Researcher: The target, a NUDIX hydrolase from Erysipelothrix, offers a site where hydrophobic side chains lie among charged ones. How does a binder cover the first without stranding the second away from water?

The target sequence is: MLLNELYDTIYPNTGFSTIRKTARAFVKNETDEIALIHIKAEDIFGPRDHYESPGGGIEFGESREDAIKREVSEELGYNCEIESYMGSIINRYNLLEVITVHHYFICNLKEKTSVNLTDAEEIFFEGVEWKSVEEWIEILSKPLEGVNQLVHDRELFMLNQYKMLRDSKE

The starting minibinder is: GIRKRLSIPEHLKEFRKYLRRQGFPERVVDRLVEMMREKLKELGFESPVTVIFDEEAVVVLYGKKDFTFNLA

The predicted pose of the binder on its target:
Amino acid sequence: MLLNELYDTIYPNTGFSTIRKTARAFVKNETDEIALIHIKAEDIFGPRDHYESPGGGIEFGESREDAIKREVSEELGYNCEIESYMGSIINRYNLLEVITVHHYFICNLKEKTSVNLTDAEEIFFEGVEWKSVEEWIEILSKPLEGVNQLVHDRELFMLNQYKMLRDSKE
Amino acid sequence: GIRKRLSIPEHLKEFRKYLRRQGFPERVVDRLVEMMREKLKELGFESPVTVIFDEEAVVVLYGKKDFTFNLA
Repeated sequence: MLLNELYDTIYPNTGFSTIRKTARAFVKNETDEIALIHIKAEDIFGPRDHYESPGGGIEFGESREDAIKREVSEELGYNCEIESYMGSIINRYNLLEVITVHHYFICNLKEKTSVNLTDAEEIFFEGVEWKSVEEWIEILSKPLEGVNQLVHDRELFMLNQYKMLRDSKE
Repeated sequence: GIRKRLSIPEHLKEFRKYLRRQGFPERVVDRLVEMMREKLKELGFESPVTVIFDEEAVVVLYGKKDFTFNLA
């Protein structure tokens, strides 16, 4: 189910050449905190200092569910149990001429494995932080610039979707 | 990822190959390679640099400085 489509209102639209597919997870612990990753780097499109959910590109021939388990193990160092599929969101990144379809899952934290960050991630990962969805919504609601805002727009929409789903079950 | 020690011209050639493998058309490749060249000059990176090519990122290291191209 497509939940939203976000346009890039920061950079000019010159068309697109590439469609990417990602899988992302809101991983919750026993106290209902959600893990987000703090990214801090000097990037070609400007500095990055933002939060994002664990996840990444779905590999050729890989299911969305397998991508989630792989990415959560690699980035958080835990196995996880998929609770539900939230749906998808499309965003555009005009400087790359790319459209990305993000599939979002709700996952429960399970037993620890080992963190297996890529060499690149070891440089720009500041760490994993655990906060309530309400705390994350407050943090991500603060205005940012450039690519940081594009990332936070996507994550904020999906965090609000998560909160709505959680609250409907109570 | 693969760490390589490259001159800046060598890095730019490898970066172009990396971008083509991502499926970008030549106009986007040309623009990104030019941006990389200009940014490295602006930030004072000099040959040789250490470069990490990962599936979704490229990181350039020079002394204590780092600089990225990040797809994610």

Modeller: Every structure and binding outcome here is predicted from modelled complexes, not measured. Initially, the binder's second helix lies against target Ile44, Phe45, Leu96 and Glu97. Its fourth strand pairs with the backbone of target Glu42 and Ile44, while its second and third strands meet the target helix around Ala120.

Researcher: In which direction does G23K+P25Y+M35W push predicted binding?

Modeller: Sharply downward. Originally, binder loop residues Gly23 and Pro25 sit by target Ser17, and helical Met35 rests on target Ile44 and Phe45. All three grow, so crowding is plausible, but there is no reliable pose to confirm it.

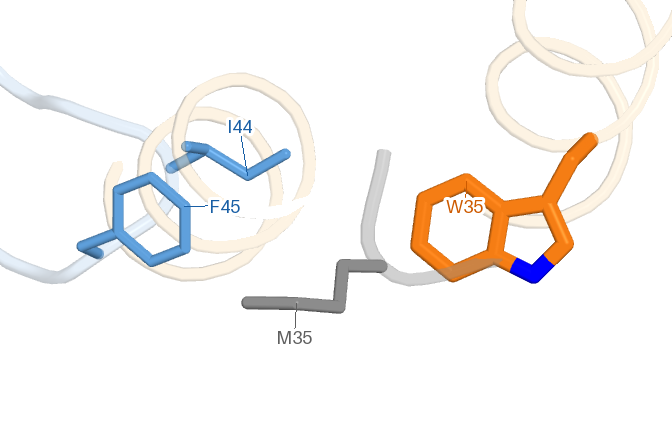
M35W overlaid on the earlier pose near target Ile44 and Phe45, with the old side chain gray, the new orange and target residues blue. Here and below, any dashes link polar atoms that lie close in one sampled model; the description keeps to bonds found in a majority of the models.

Researcher: Does F67L+F69A+A72R enhance binding?

Modeller: No, it greatly reduces predicted binding. In the binder's fourth strand, Phe67 normally lies along target residues 42 to 44, and Phe69 covers target Ile44, Phe45 and Leu96. The backbone of binder Ala72 bonds to target Arg48. Lost hydrophobic burial may be responsible, though the variant's placement is uncertain.

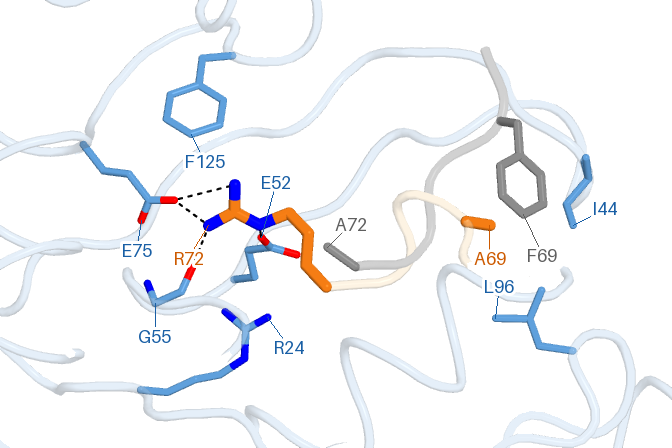
A72R and F69A with target Arg24, Ile44, Glu52, Glu75 and Leu96.

Researcher: Is D54E+F67L+F69A predicted to be the better binder?

Modeller: No, far worse, again without a dependable pose. It lengthens binder Asp54, which hydrogen-bonds to target Thr118 from the second strand. This trial and the previous one both remove the two phenylalanines, casting suspicion on that shared loss.

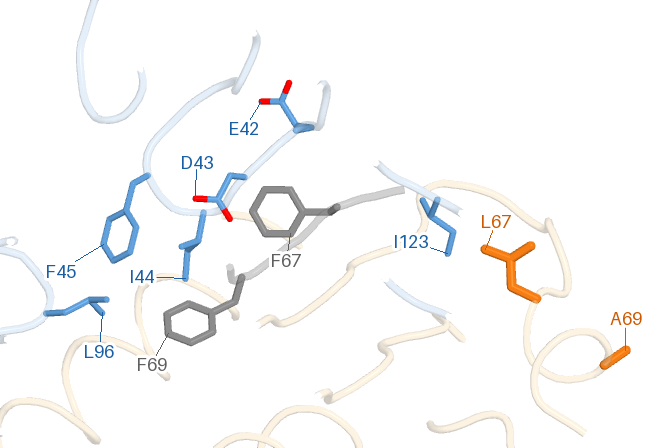
F69A and F67L overlaid on the earlier pose near target Glu42, Ile44, Phe45 and Leu96.

Researcher: Does R27Y+R31Y+N70Q hold onto the target as well as before?

Modeller: No, its predicted hold is much weaker. The binder's helical Arg27 and Arg31 form salt bridges with target Glu97, which tyrosines cannot replace, while binder Asn70 bonds through its backbone to target Asp43. Charge loss is a likely cause, but the new contacts are unresolved.

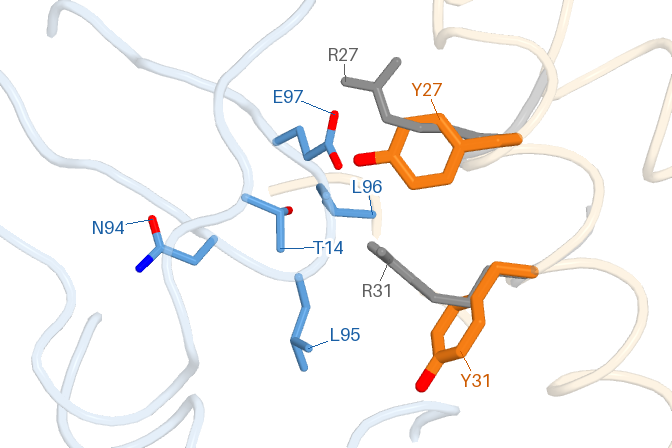
R31Y and R27Y overlaid on the earlier pose near target Leu95 and Glu97.

Researcher: Does V28L+R31P+N70E strengthen or weaken the complex?

Modeller: It weakens the modelled complex. Binder Leu28 still touches target Glu97, and binder Glu70 gains a salt bridge with target Arg48. But Pro31 loses the arginine's bonds to target Glu97 and Leu95, and may distort the binder helix. The pose shifts, separating binder Asp54 from target Thr118.

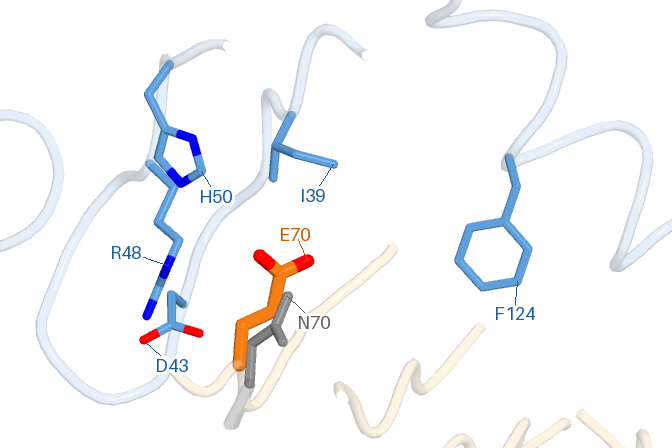
N70E with target Asp43, Arg48 and His50.

Researcher: Which way does R27K+V59A+T68V move binding?

Modeller: Downward, in the prediction. Binder Lys27 keeps the charge but not the bridge to target Glu97. Ala59, in the binder's third strand, no longer reaches target Ile123 and Phe124. Binder Val68 preserves strand pairing but lacks threonine's hydroxyl bonds to target Glu42 and Asp43. Any of these could matter.

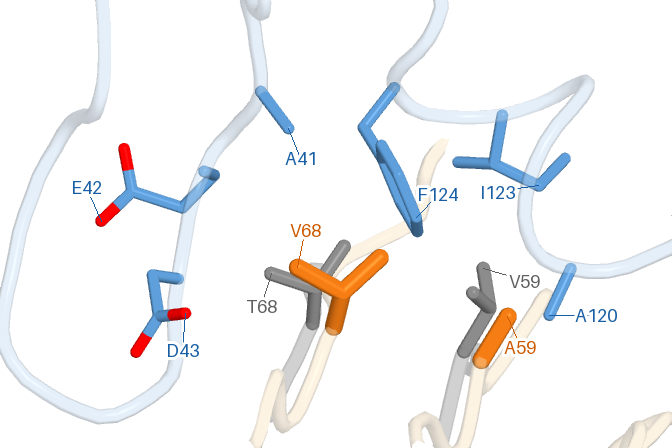
T68V and V59A with target Glu42, Asp43, Ala120, Ile123 and Phe124.

Researcher: Does L32E+N70T+L71V improve binding?

Modeller: No, predicted binding falls steeply, and no trustworthy pose emerges. Binder Leu32 normally nestles against target Phe45 and Leu96, where burying a carboxylate would probably be costly. Changing binder Asn70 and Leu71, the latter only grazing the target, may also contribute.

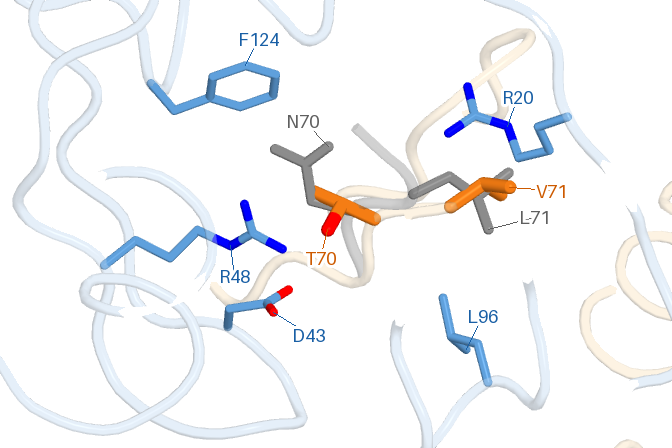
N70T and L71V overlaid on the earlier pose near target Arg20, Asp43 and Leu96.

Researcher: Is R27E+A72G expected to bind better?

Modeller: No, far worse. Reversing the charge of binder Arg27 could turn attraction to target Glu97 into repulsion, and glycine may loosen the binder's tail. Both are inferences, since the variant cannot be placed reliably.

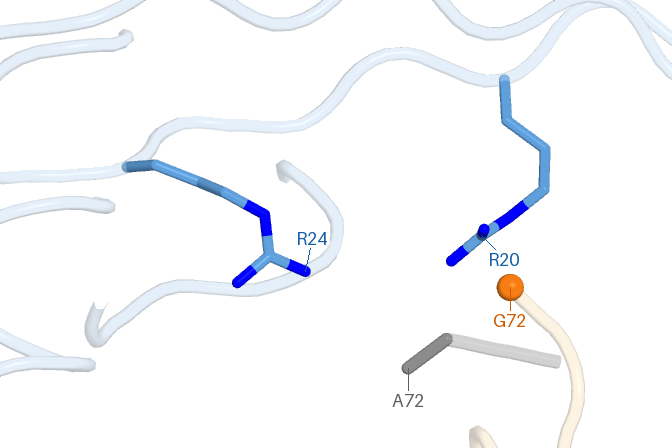
A72G overlaid on the earlier pose near target Arg20 and Arg24.

Researcher: Does G23N+R31M+T68H keep its hold on the target?

Modeller: Yes, about as well by prediction. Binder Asn23 remains peripheral. Binder Met31 gives up the bridge to target Glu97 and leans on target Leu95. Binder His68 keeps strand pairing, trading hydroxyl bonds for packing that extends to target Ala41, Ile123 and Phe124. Gains and losses may cancel.

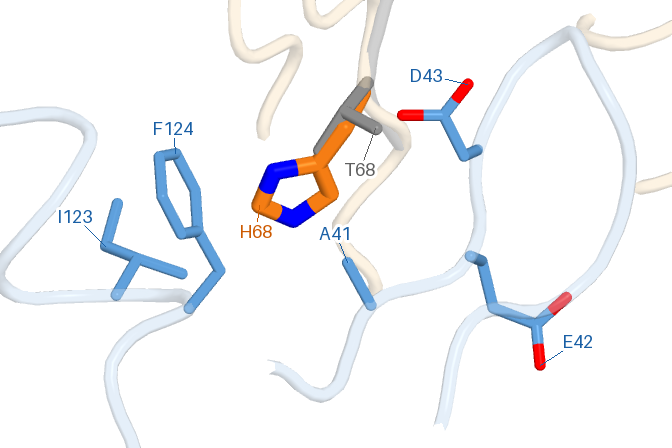
T68H with target Ala41, Glu42, Asp43, Ile123 and Phe124.

Researcher: Does E56D+N70S make the complex stronger or weaker?

Modeller: Neither appreciably, in the model, so the start remains the incumbent. The binder's shorter loop residue Asp56 still pairs with target Arg20 and bonds to the backbone of target Gly57. Binder Ser70 keeps its backbone bond to target Asp43. Those preserved contacts probably explain the tolerance.

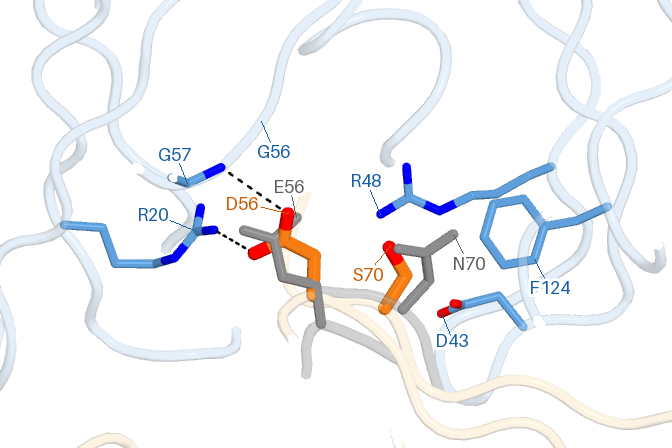
E56D and N70S with target Arg20, Asp43 and Gly57.

Researcher: In which direction does D54E+F67L+A72R push binding?

Modeller: Upward by prediction, making this the incumbent. Unlike alanine, binder Arg72 forms salt bridges with target Glu52, Glu75 and Glu121 and lies against target Phe124 and Phe125, despite nearby target Arg24. Binder Glu54 adds a bond to the backbone of target Asp119, and binder Leu67 retains phenylalanine's partners. No mutation earns sole credit. All three appear earlier in poor variants containing F69A, which suggests that binder Phe69 is important.

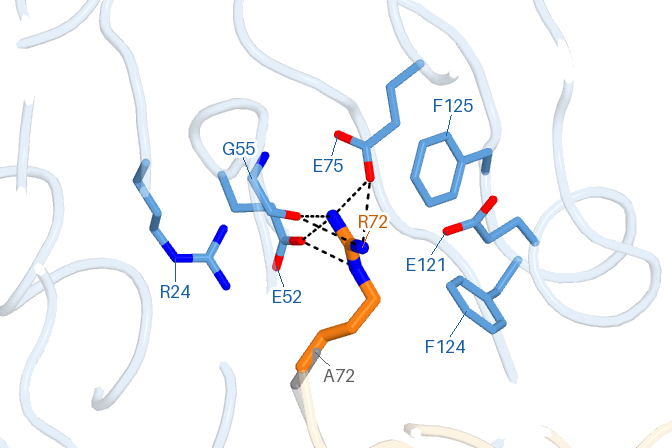
A72R with target Arg24, Glu52, Glu75, Glu121, Phe124 and Phe125.

Researcher: Does adding A57S+N70S enhance binding?

Modeller: No, predicted binding is essentially unaltered, and neither mutation is kept. Ser57, in the binder's third strand, touches target Phe124 as alanine does. Binder Ser70 loses backbone bonds to target Asp43 and Arg48, perhaps offset by added packing elsewhere on target Ile123 and Phe124.

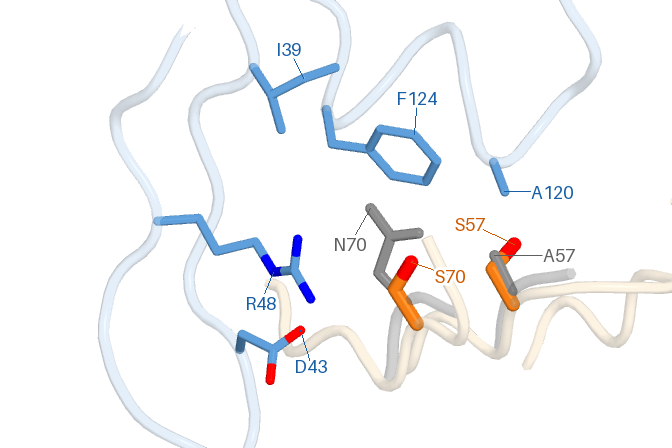
N70S and A57S with target Asp43, Arg48 and Phe124.

Researcher: Is R3T+D66A predicted to be the better binder?

Modeller: Yes, and it becomes the incumbent. In the binder's first strand, Thr3 gives up arginine's salt bridge to target Asp119. In its fourth, Ala66 largely withdraws from target Ile123. These contacts don't explain the gain, although removing an acid near target Glu42 might ease repulsion.

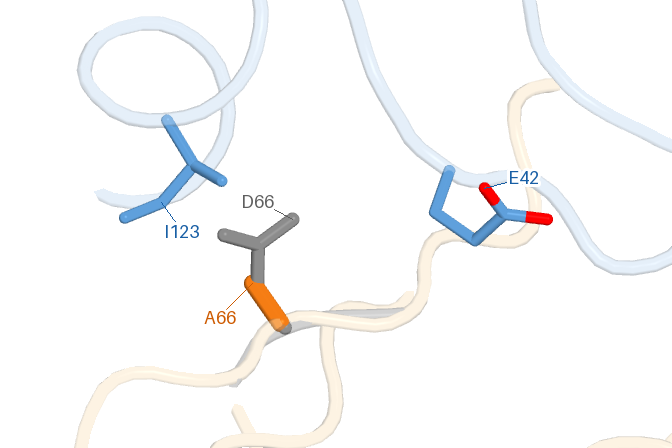
D66A with target Glu42 and Ile123.

Researcher: Does P25Y+L43Y+V59W hold on as well as that incumbent?

Modeller: No, it is predicted to hold less well. Binder Tyr25 and Tyr43 add hydrogen bonds to target Ser17 and Glu42, respectively, and binder Trp59 exchanges target Ile123 for Ala41 and Phe124. However, binder Val28 and Met35 lose contact with target Leu96 and Ile44, so the added bulk may unseat the helix.

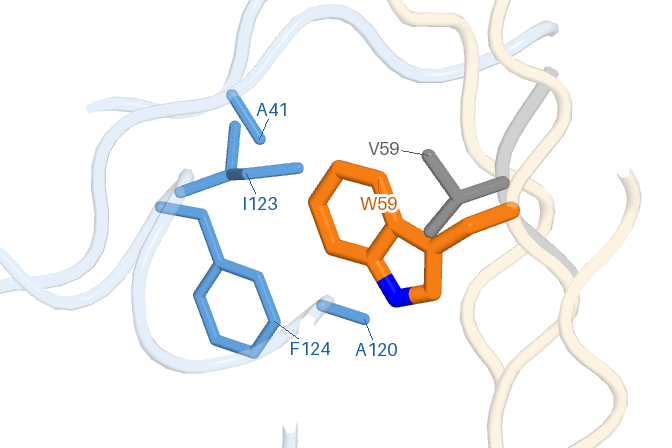
V59W with target Ala41, Ala120, Ile123 and Phe124.

Researcher: Does V28K+T68K strengthen or weaken the complex?

Modeller: It weakens the predicted complex. Binder Lys28 bonds to the backbone of target Leu95, while binder Arg31 loses that bond and its bridge to target Glu97, suggesting competition. Binder Lys68 sacrifices threonine's hydroxyl bonds and brings positive charge near target Arg48.

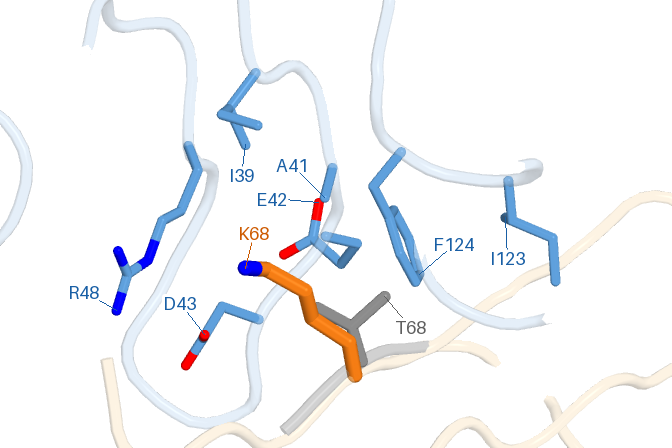
T68K with target Ala41, Asp43, Arg48 and Phe124.

Researcher: Which way does T68K+R72G move binding?

Modeller: Downward, as computed. Binder Lys68 now pairs with target Asp43, though still close to target Arg48. Binder Gly72 replaces arginine's salt bridges and aromatic contacts with just a backbone bond to target Arg24. That looks costly, but the lysine may share the blame.

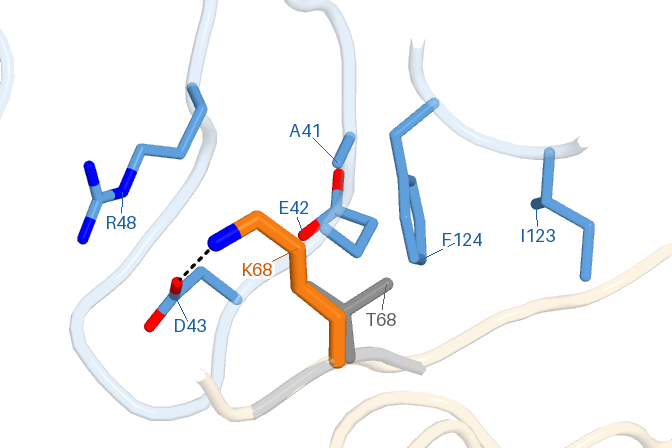
T68K with target Glu42, Asp43 and Arg48.

Researcher: Does E54Q+V59T+T68I enhance binding?

Modeller: No, it greatly reduces predicted binding. Binder Gln54 keeps its bond to the backbone of target Ala120 but loses those to target Thr118 and Asp119. Binder Thr59 leaves target Ala120, and binder Ile68 swaps hydroxyl bonds for contact with target Phe124. Losses across three strands probably add up.

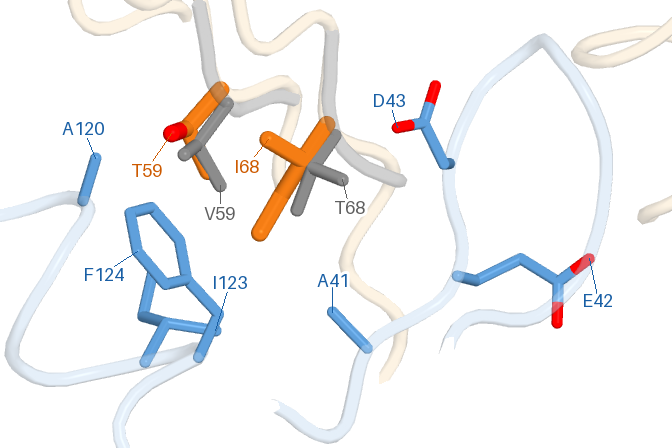
T68I and V59T with target Asp43, Ala120, Ile123 and Phe124.

Researcher: Is V28K+E54V expected to bind better?

Modeller: No, far worse. Binder Val54 touches target Ala120 but cannot make glutamate's hydrogen bonds. A carboxylate likely suits this spot because backbone NH groups are exposed where the target helix begins. With Lys28 present, binder Arg31 also loses target Leu95 and Glu97 again.

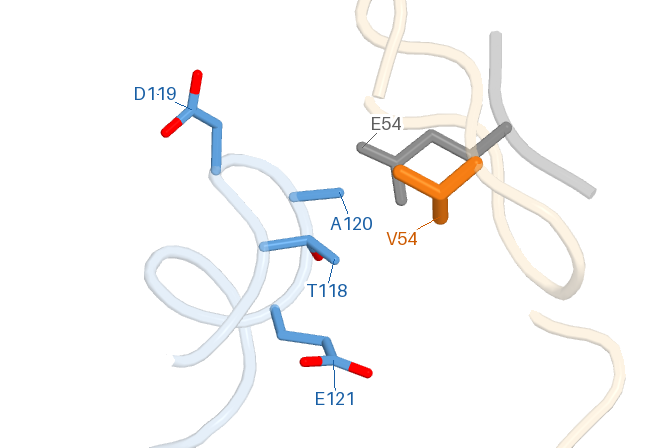
E54V with target Thr118, Asp119, Ala120 and Glu121.

Researcher: Which design ranks best overall?

Modeller: The one carrying R3T+D54E+D66A+F67L+A72R. It is predicted to bind far better than the start, with a confidently modelled interface.

Its sequence is: GITKRLSIPEHLKEFRKYLRRQGFPERVVDRLVEMMREKLKELGFESPVTVIFEEEAVVVLYGKKALTFNLR

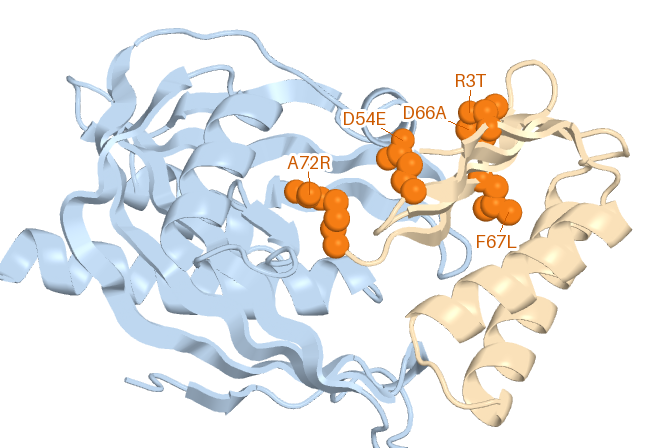
The final complex, with the target pale blue, the binder pale orange and side chains that differ from the start as orange spheres.

Researcher: What does this target want from a binder?

Modeller: Because the mutations come in groups, each position's role is inferred. The predictions favor hydrophobic cover over target Ile44, Phe45 and Leu96, supplied by binder Leu32, Met35 and especially Phe69, with leucine sufficient at binder position 67. Alongside, binder Thr68 combines strand pairing with hydroxyl bonds, though histidine appears tolerable.

Around that core, they favor matched polar groups: binder Arg27 and Arg31 at target Glu97, binder Arg72 among target Glu52, Glu75 and Glu121, an acid at binder position 54 by target Thr118, and either acid at binder position 56 facing target Arg20. Methionine can replace binder Arg31 in one combination.

They disfavor binder variants that strip Phe69, replace Arg27, put charge at 32, introduce proline at 31 or place lysine at 28 or 68. Valine appears to suit binder position 59, where variants with smaller, larger and polar replacements all rank lower. A new contact seems to offer little when it displaces the helix's existing ones.